Minibinder substitutions against a cupin domain from Alteromonadales

The site on this cupin domain-containing protein from Alteromonadales posed a problem of mixed chemistry. Its strands presented aromatic and aliphatic side chains among acidic ones, and the nearby loops added both polar groups and aromatic rings. A binder had to cover the greasy parts while finding partners for the charges and the exposed backbone. All structures and binding effects described here were computed estimates, and would need experiments to confirm them.

Target sequence: MLKKQNLFGQIPADLTVEVFDILYQKHGVTIERIVSNGQSSPEQGWYQQSHDEWVIVLQGSASLGFETEDDVQLAAGEHILIPSMMKHKVVTTSSNPPTIWLAVHVNNPAGCCADNADGTAL

Starting minibinder, 74 residues: SEEAREAFEALRPSLRRSMERFPDRNPDALFELLERQVDRFLFRNGLEPDDDTKYLLRRAVKEFHEEQRRKAAQ

Modelled complex:
Amino acid sequence: MLKKQNLFGQIPADLTVEVFDILYQKHGVTIERIVSNGQSSPEQGWYQQSHDEWVIVLQGSASLGFETEDDVQLAAGEHILIPSMMKHKVVTTSSNPPTIWLAVHVNNPAGCCADNADGTAL
Amino acid sequence: SEEAREAFEALRPSLRRSMERFPDRNPDALFELLERQVDRFLFRNGLEPDDDTKYLLRRAVKEFHEEQRRKAAQ
């Protein structure tokens, strides 16, 4: 049975930690919603993953940090593709309103231990 | 570690909602999917995955699978 859902709905009132929901996963594609409320990545360290990640901010705002490029600011409606192997982190996320992200991860379907050999998965 | 266990408990509601979207996924595949979510969440909190968090995740997946089997038998 087809079921319509709303990415702005069913957001927990308690956002002391980020909230993650995997919405779809098949054939090497994962779609997830992330809700942040002012959280950011640790000051030290970077995410690095061996798959592409397309991400859009649907509500609020955020900034992404990159090891060798300028920070990128994302307002609602703005999106970016984070290529495989590009080191990145979340520098800021908004509160009032919380940041709602939609992320699409595109992996090779063969699965892979090599994806996490050196670093962090996003 | 105790910090990793606490982080896992904070993520548990998110893991449950994700599992409910894949009620027919076999447990090993579900574990692999959710392990990435756990590992990323731990990293965002300055932690590393350990045997405790892997055990807790496997147990959560097993309990969910058993719950789904009981529902199907009703």

In the starting model, the binder's first helix and the loop after it ran along the target from V17 to Q25. Its second helix covered target F20 and I22 and reached E32 and the loop at G45 to Y47. Each mutant was made from the running best and compared with it.

1. F22A removed a ring from the binder loop that had rested against target I22, Y24 and Q25. On a first pass, it was predicted to hurt binding badly. The mutant could not be placed on the target with any confidence, so its contacts were unknown. A methyl group probably covered too little of the surface that the ring had buried.

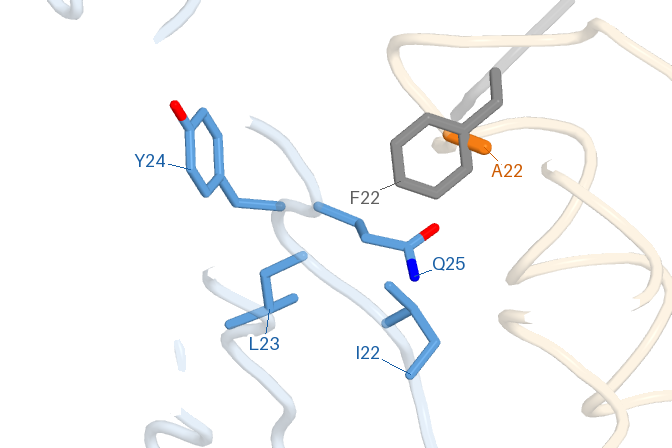
F22A near target I22, L23, Y24 and Q25, with the old side chain in gray, the new one in orange and target residues in blue. The close-ups each come from a single predicted structure, whose polar contacts are dashed; some don't hold up in repeat predictions, and the text doesn't count them.

2. R36E reversed a charge on the binder's second helix, where the arginine had only grazed target T30 and N107. Introducing it was predicted to raise binding greatly, and it became the running best. The glutamate hydrogen-bonded to target H51, and binder F43 gained contact with target S41 and K89, although binder Q37 lost its bond to the target F20 backbone. Either the new bond or the removal of a long, poorly partnered cation could have accounted for the gain.

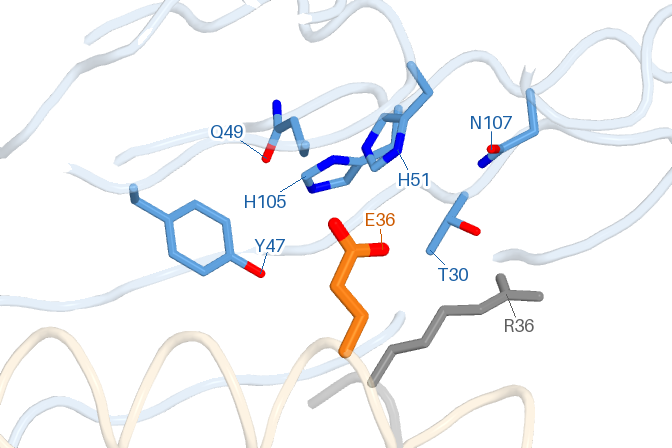
R36E with target T30, Y47, H51 and N107.

3. F22Y added a hydroxyl to the binder ring lying against target I22, Y24 and Q25. The computed reading was a probable loss in affinity. The tyrosine stayed on target Y24 and Q25 and bonded to the Q25 backbone, but left I22. Together with the alanine result, this suggested that hydrophobic coverage here was worth more than an extra hydrogen bond.

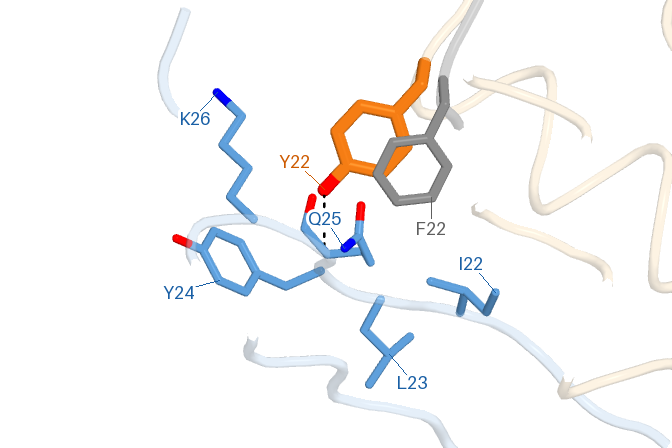
F22Y with target I22, Y24 and Q25.

4. Q37F replaced a second-helix glutamine that had lain against target F20 and I22 and hydrogen-bonded to target E32. The mutant's predicted affinity increased, and it was carried forward alongside R36E. The ring gave up the bond but touched target F20, I22, T30 and E32. Binder L15 also met target F20, and binder R17 and R21 gained bonds to the target backbone, while a few other contacts lapsed. A nonpolar side chain probably suited the greasy F20 and I22 pair better than an amide did.

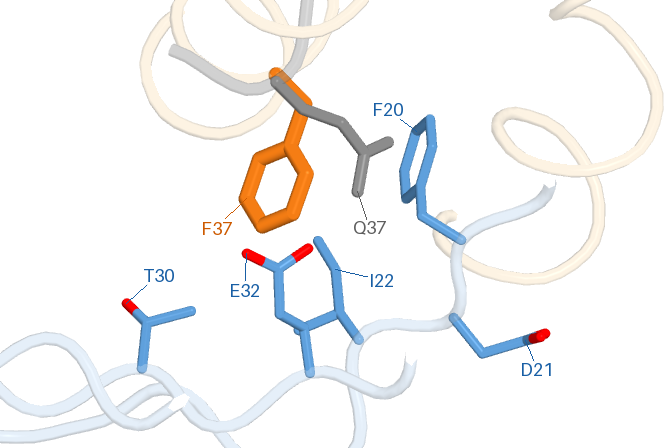
Q37F with target F20, I22, T30 and E32.

5. R17G/L33Y altered both binder helices. R17 had formed a salt bridge with target D21 and a bond to the F20 backbone, and L33 had leaned on target I22 and Q25. If tested, the pair was expected to come out behind the running best. The glycine made no lasting contact, and the tyrosine left target I22 while hydrogen-bonding to Q25 and T30. The missing salt bridge, glycine's poor helix propensity and the uncovering of target I22 were all plausible costs that could not be separated.

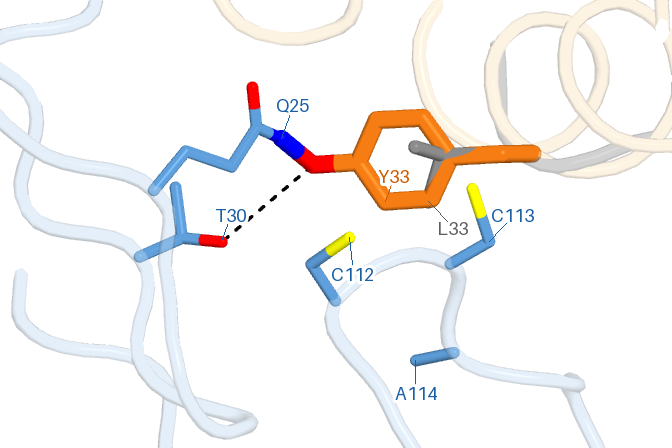
L33Y with target Q25 and T30, the old binder superimposed on the new pose.

6. R21Q/F43M changed binder R21, which had touched target L23 and bonded to the backbone of I22 and L23, and binder F43, which had spread over target S41, P42, G45, W46, Y47 and K89. At first look, the modelled effect was a severe loss of binding. The pose shifted, with the glutamine only brushing target I22 and the methionine keeping just Y47. Weaker holds at both ends of the site may have let the binder slip, but neither substitution was isolated.

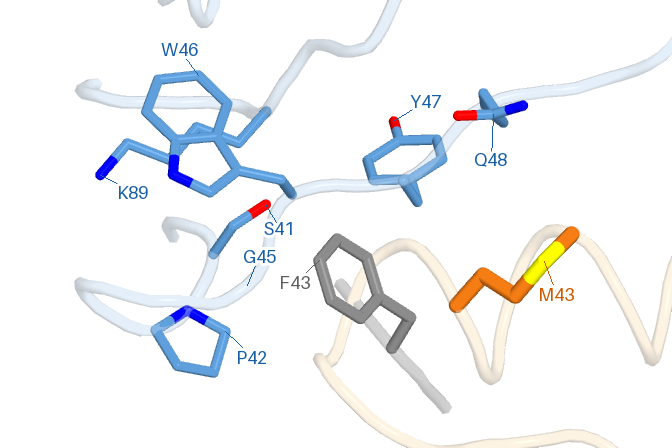
F43M with target S41, P42, G45, W46, Y47 and K89.

7. L30A shortened a second-helix leucine that had no persistent contact with the target. Introducing it lowered predicted binding sharply. The alanine did not reach the target either, yet binder R21 and R25 lost bonds to the backbone of target L23 and Q25. The leucine may have supported the binder's own fold, holding these neighbours in position.

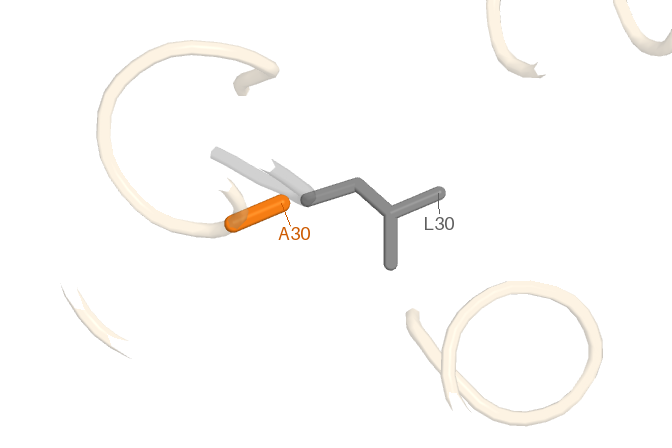
L30A, with no target residue near enough to be drawn.

8. R40P replaced a second-helix arginine that had paired with target E32 and lain against target Y47. The prediction pointed to a large loss in affinity. Proline kept the Y47 contact but could not form the salt bridge. It also lacks the backbone NH that a helix needs, so distortion of the helix may have added to the cost.

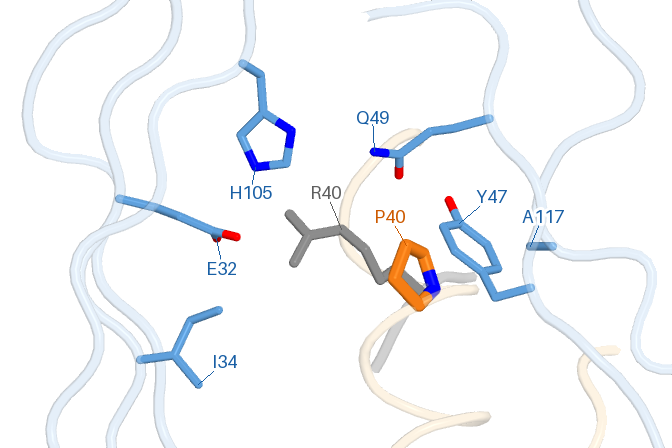
R40P with target E32, I34 and Y47.

9. R17K kept the positive charge at the first-helix position that had engaged target D21 and the F20 backbone. The mutant's computed affinity decreased steeply. Lysine retained the salt bridge but lost the backbone bond, and binder A10, S14 and L15 lost their packing against target V17 and F20. New contacts from binder N45 to target E18 did not compensate. Charge alone seemed insufficient, and arginine's broader, forked head may have helped seat the helix.

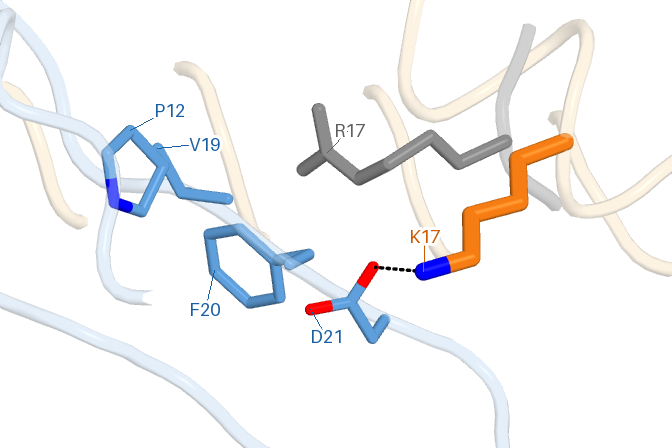
R17K with target V19, F20 and D21.

10. L15P replaced a first-helix leucine that had touched target F20. In a test, it was expected to fall far behind the running best. The modelling produced no reliable complex. A proline here probably disrupted the helix carrying binder S14, R17 and S18, so the result said little about the leucine's own contact.

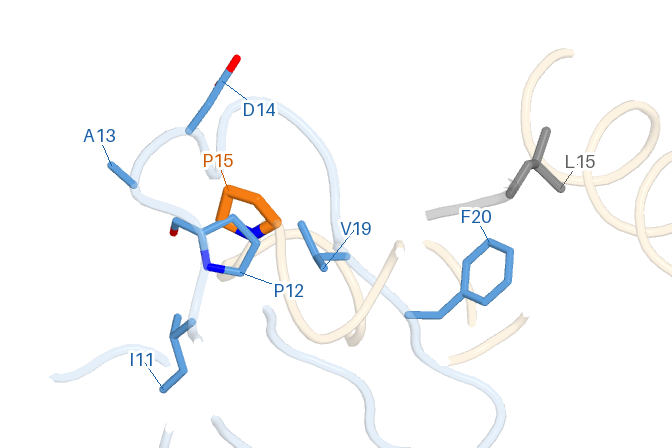
L15P near target V19 and F20, the mutant superimposed on the earlier design's pose.

11. E36I replaced the binder glutamate, which by now only skimmed target Y47 and H51. On a quick assessment, it was predicted to be roughly binding-neutral, and the running best kept E36. The isoleucine made only glancing contact with target Y47. Since a nonpolar residue served about as well, the earlier gain from R36E probably owed more to removing arginine than to bonding with target H51.

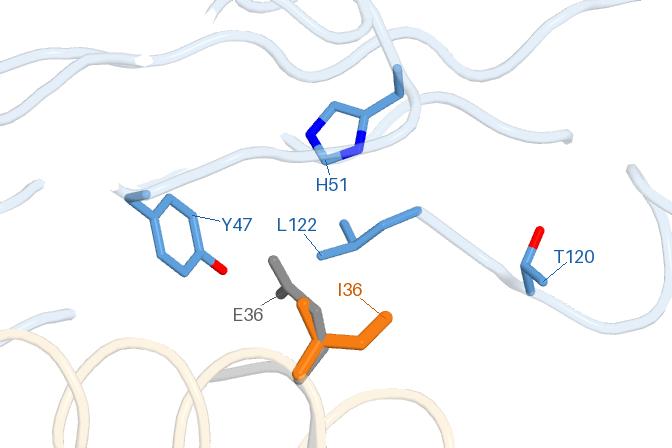
E36I with target Y47 and H51.

12. A10G/R40Q changed binder A10, which had sat against target V17, and binder R40, the partner of target E32 and Y47. Introducing the pair was predicted to lower binding. The glycine hardly reached target V17, and the glutamine kept Y47 without the salt bridge. Losing the charge pair was a plausible cause, as with R40P, but the glycine could also have loosened the first helix.

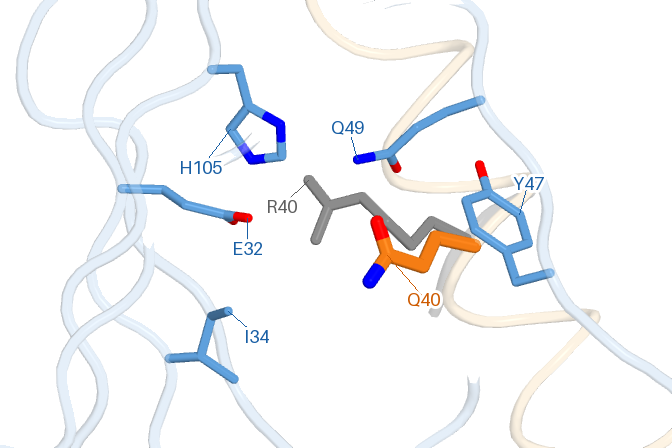
R40Q with target E32, I34 and Y47.

13. R17V put a short, branched side chain in place of the binder arginine that bonded to target D21 and the F20 backbone. The modelled verdict was a likely loss in affinity. Valine still touched target D21 but made neither polar interaction, which probably explained the loss. The contacts did not explain why it cost less than lysine, which had kept the salt bridge.

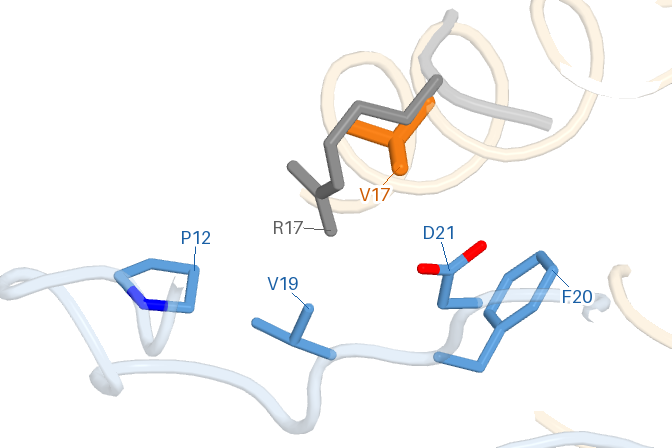
R17V with target V19, F20 and D21.

14. R17E reversed the charge of the same binder arginine, the partner of target D21 and the F20 backbone. The mutant's predicted affinity dropped heavily. The glutamate sat close to the like charge of target D21, and binder A10, S14 and L15 lost their packing against target V17 and F20. Repulsion probably compounded the loss of arginine's bonds.

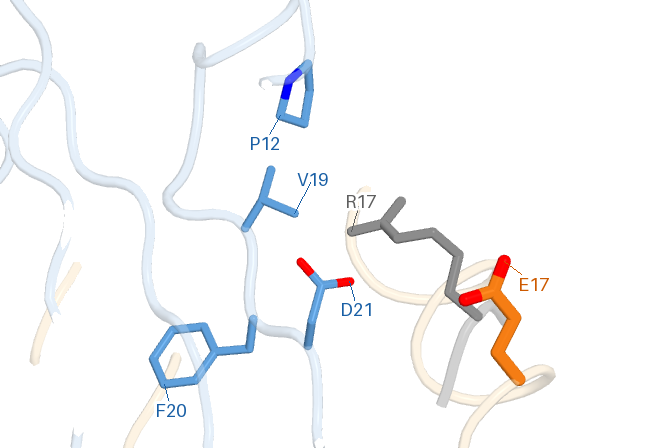
R17E with target V19, F20 and D21.

15. A10S/R25E changed binder A10, next to target V17, and binder loop residue R25, which had hydrogen-bonded to both the side chain and backbone of target Q25. If tested, this mutant was expected to trail the running best. The serine stayed on target V17, but the glutamate found no stable partner, and binder F41 lost target E18, F20 and I34. The broken bonds to target Q25 made R25E the likelier cause, although it was not tried alone.

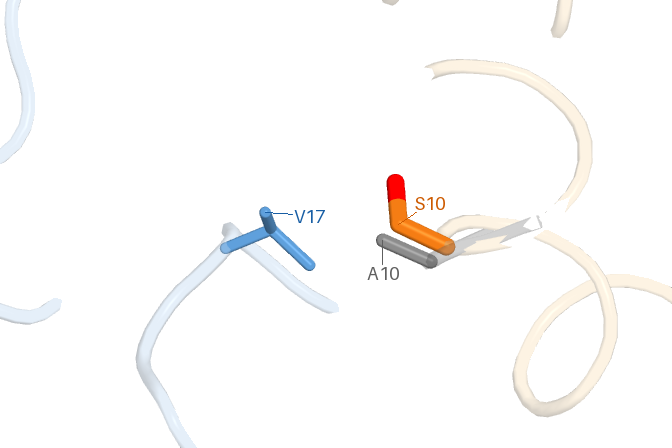
A10S with target V17.

16. S18L enlarged a first-helix serine that had sat against target I22. A first reading of the prediction was that it hurt binding. The leucine also touched target I22, but binder A10, S14 and L15 lost their packing against target V17 and F20. The extra bulk may have levered the helix away from the strand.

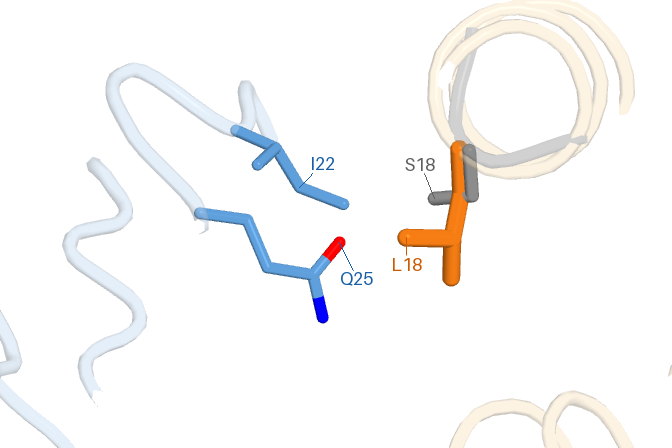
S18L with target I22 and Q25, the old binder superimposed on the new pose.

17. F43V shrank the binder ring that had covered target S41, P42, G45, W46, Y47 and K89. Introducing it was predicted to leave binding about intact, and it was not carried forward. Valine touched only target Y47, while binder L11, S18 and F22 gained contacts along the target strand. The ring's wide footprint therefore seemed dispensable. This made R21Q the stronger suspect in R21Q/F43M, though methionine need not behave like valine.

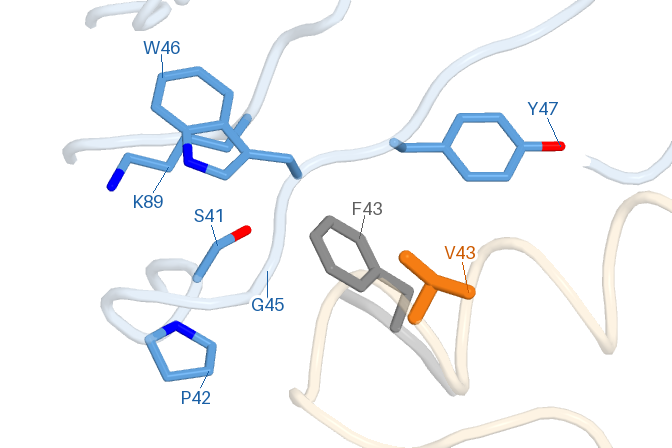
F43V with target S41, P42, G45, W46, Y47 and K89.

18. R17E/R40K altered the binder arginines paired with target D21 and E32, which had also contacted the target F20 backbone and Y47, respectively. The computed reading was a major loss in affinity. The glutamate again sat near target D21. The lysine kept target Y47 but left E32, forming a salt bridge with E53 and hydrogen bonds to Q49 and H88. R17E alone had been very costly, so the result showed only that R40K did not rescue it.

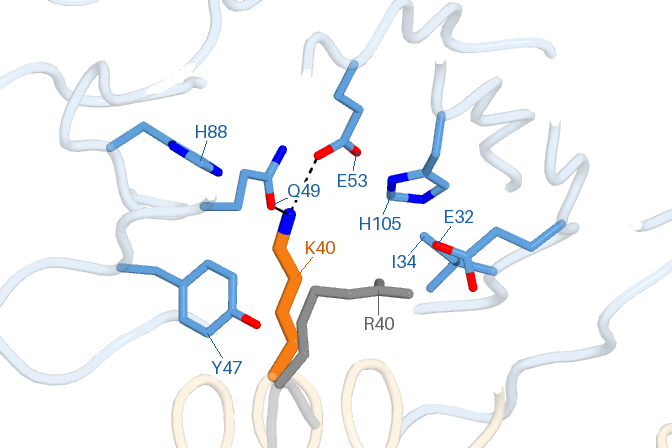
R40K with target E32, Y47, Q49, E53 and H88.

19. F37M/E48Q replaced binder F37, which had touched target F20, I22, T30 and E32, and binder loop residue E48, which had no sustained target contact. The mutant's predicted affinity increased, and it became the running best. Methionine kept target F20 and I22, and the glutamine stayed clear of the target. Binder L11, S18 and F22 gained contacts with target F20, I22 and Y24, respectively, while binder L15 left F20 and binder R17 and R21 each lost a backbone bond. A flexible side chain may have fitted better, or removing a negative charge may have helped near this acidic site, and the two effects were not separated.

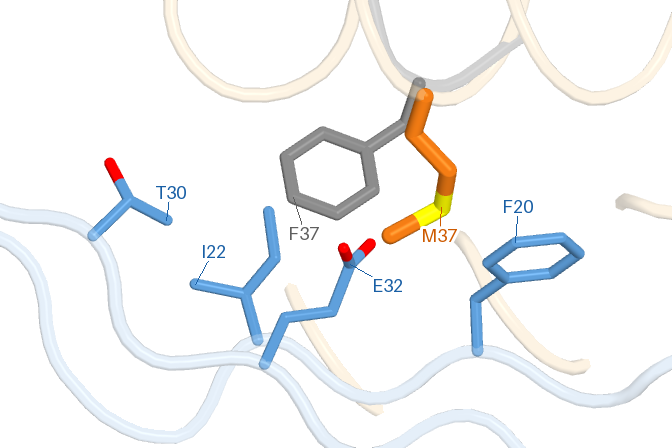
F37M with target F20, I22, T30 and E32.

The best design overall carried R36E/Q37M/E48Q relative to the start. It was predicted to bind far better than the starting design, with a confidently modelled interface.

Final sequence: SEEAREAFEALRPSLRRSMERFPDRNPDALFELLEEMVDRFLFRNGLQPDDDTKYLLRRAVKEFHEEQRRKAAQ

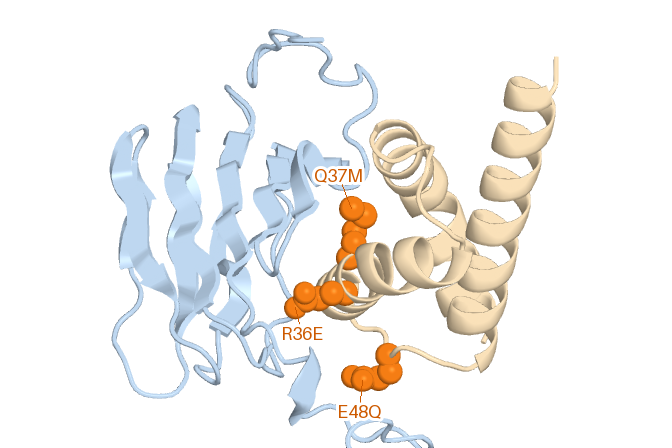
The final complex, with the target in pale blue, the binder in pale orange and the side chains that differ from the start as orange spheres.

The predictions favored a hydrophobic centre over target F20 and I22. Binder position 37 did better with phenylalanine than glutamine, and best with methionine when accompanied by Q48. Binder position 22 needed its phenylalanine across target I22, Y24 and Q25, with neither alanine nor tyrosine matching it. Binder L33 and F41 completed the cover, and position 18 did better with a small serine than with leucine.

Around that centre, the predictions favored arginine at binder position 17, opposite target D21, where even lysine was a poor replacement. They also supported keeping binder R40 opposite target E32, R21 beside target L23 and R25 on target Q25, although that evidence came from paired substitutions or a proline. Binder position 43 tolerated valine, and position 36 accepted glutamate or isoleucine. The features to avoid were arginine at binder position 36, an acid facing target D21, proline within either helix, and trimming binder L30, which mattered without itself holding the target.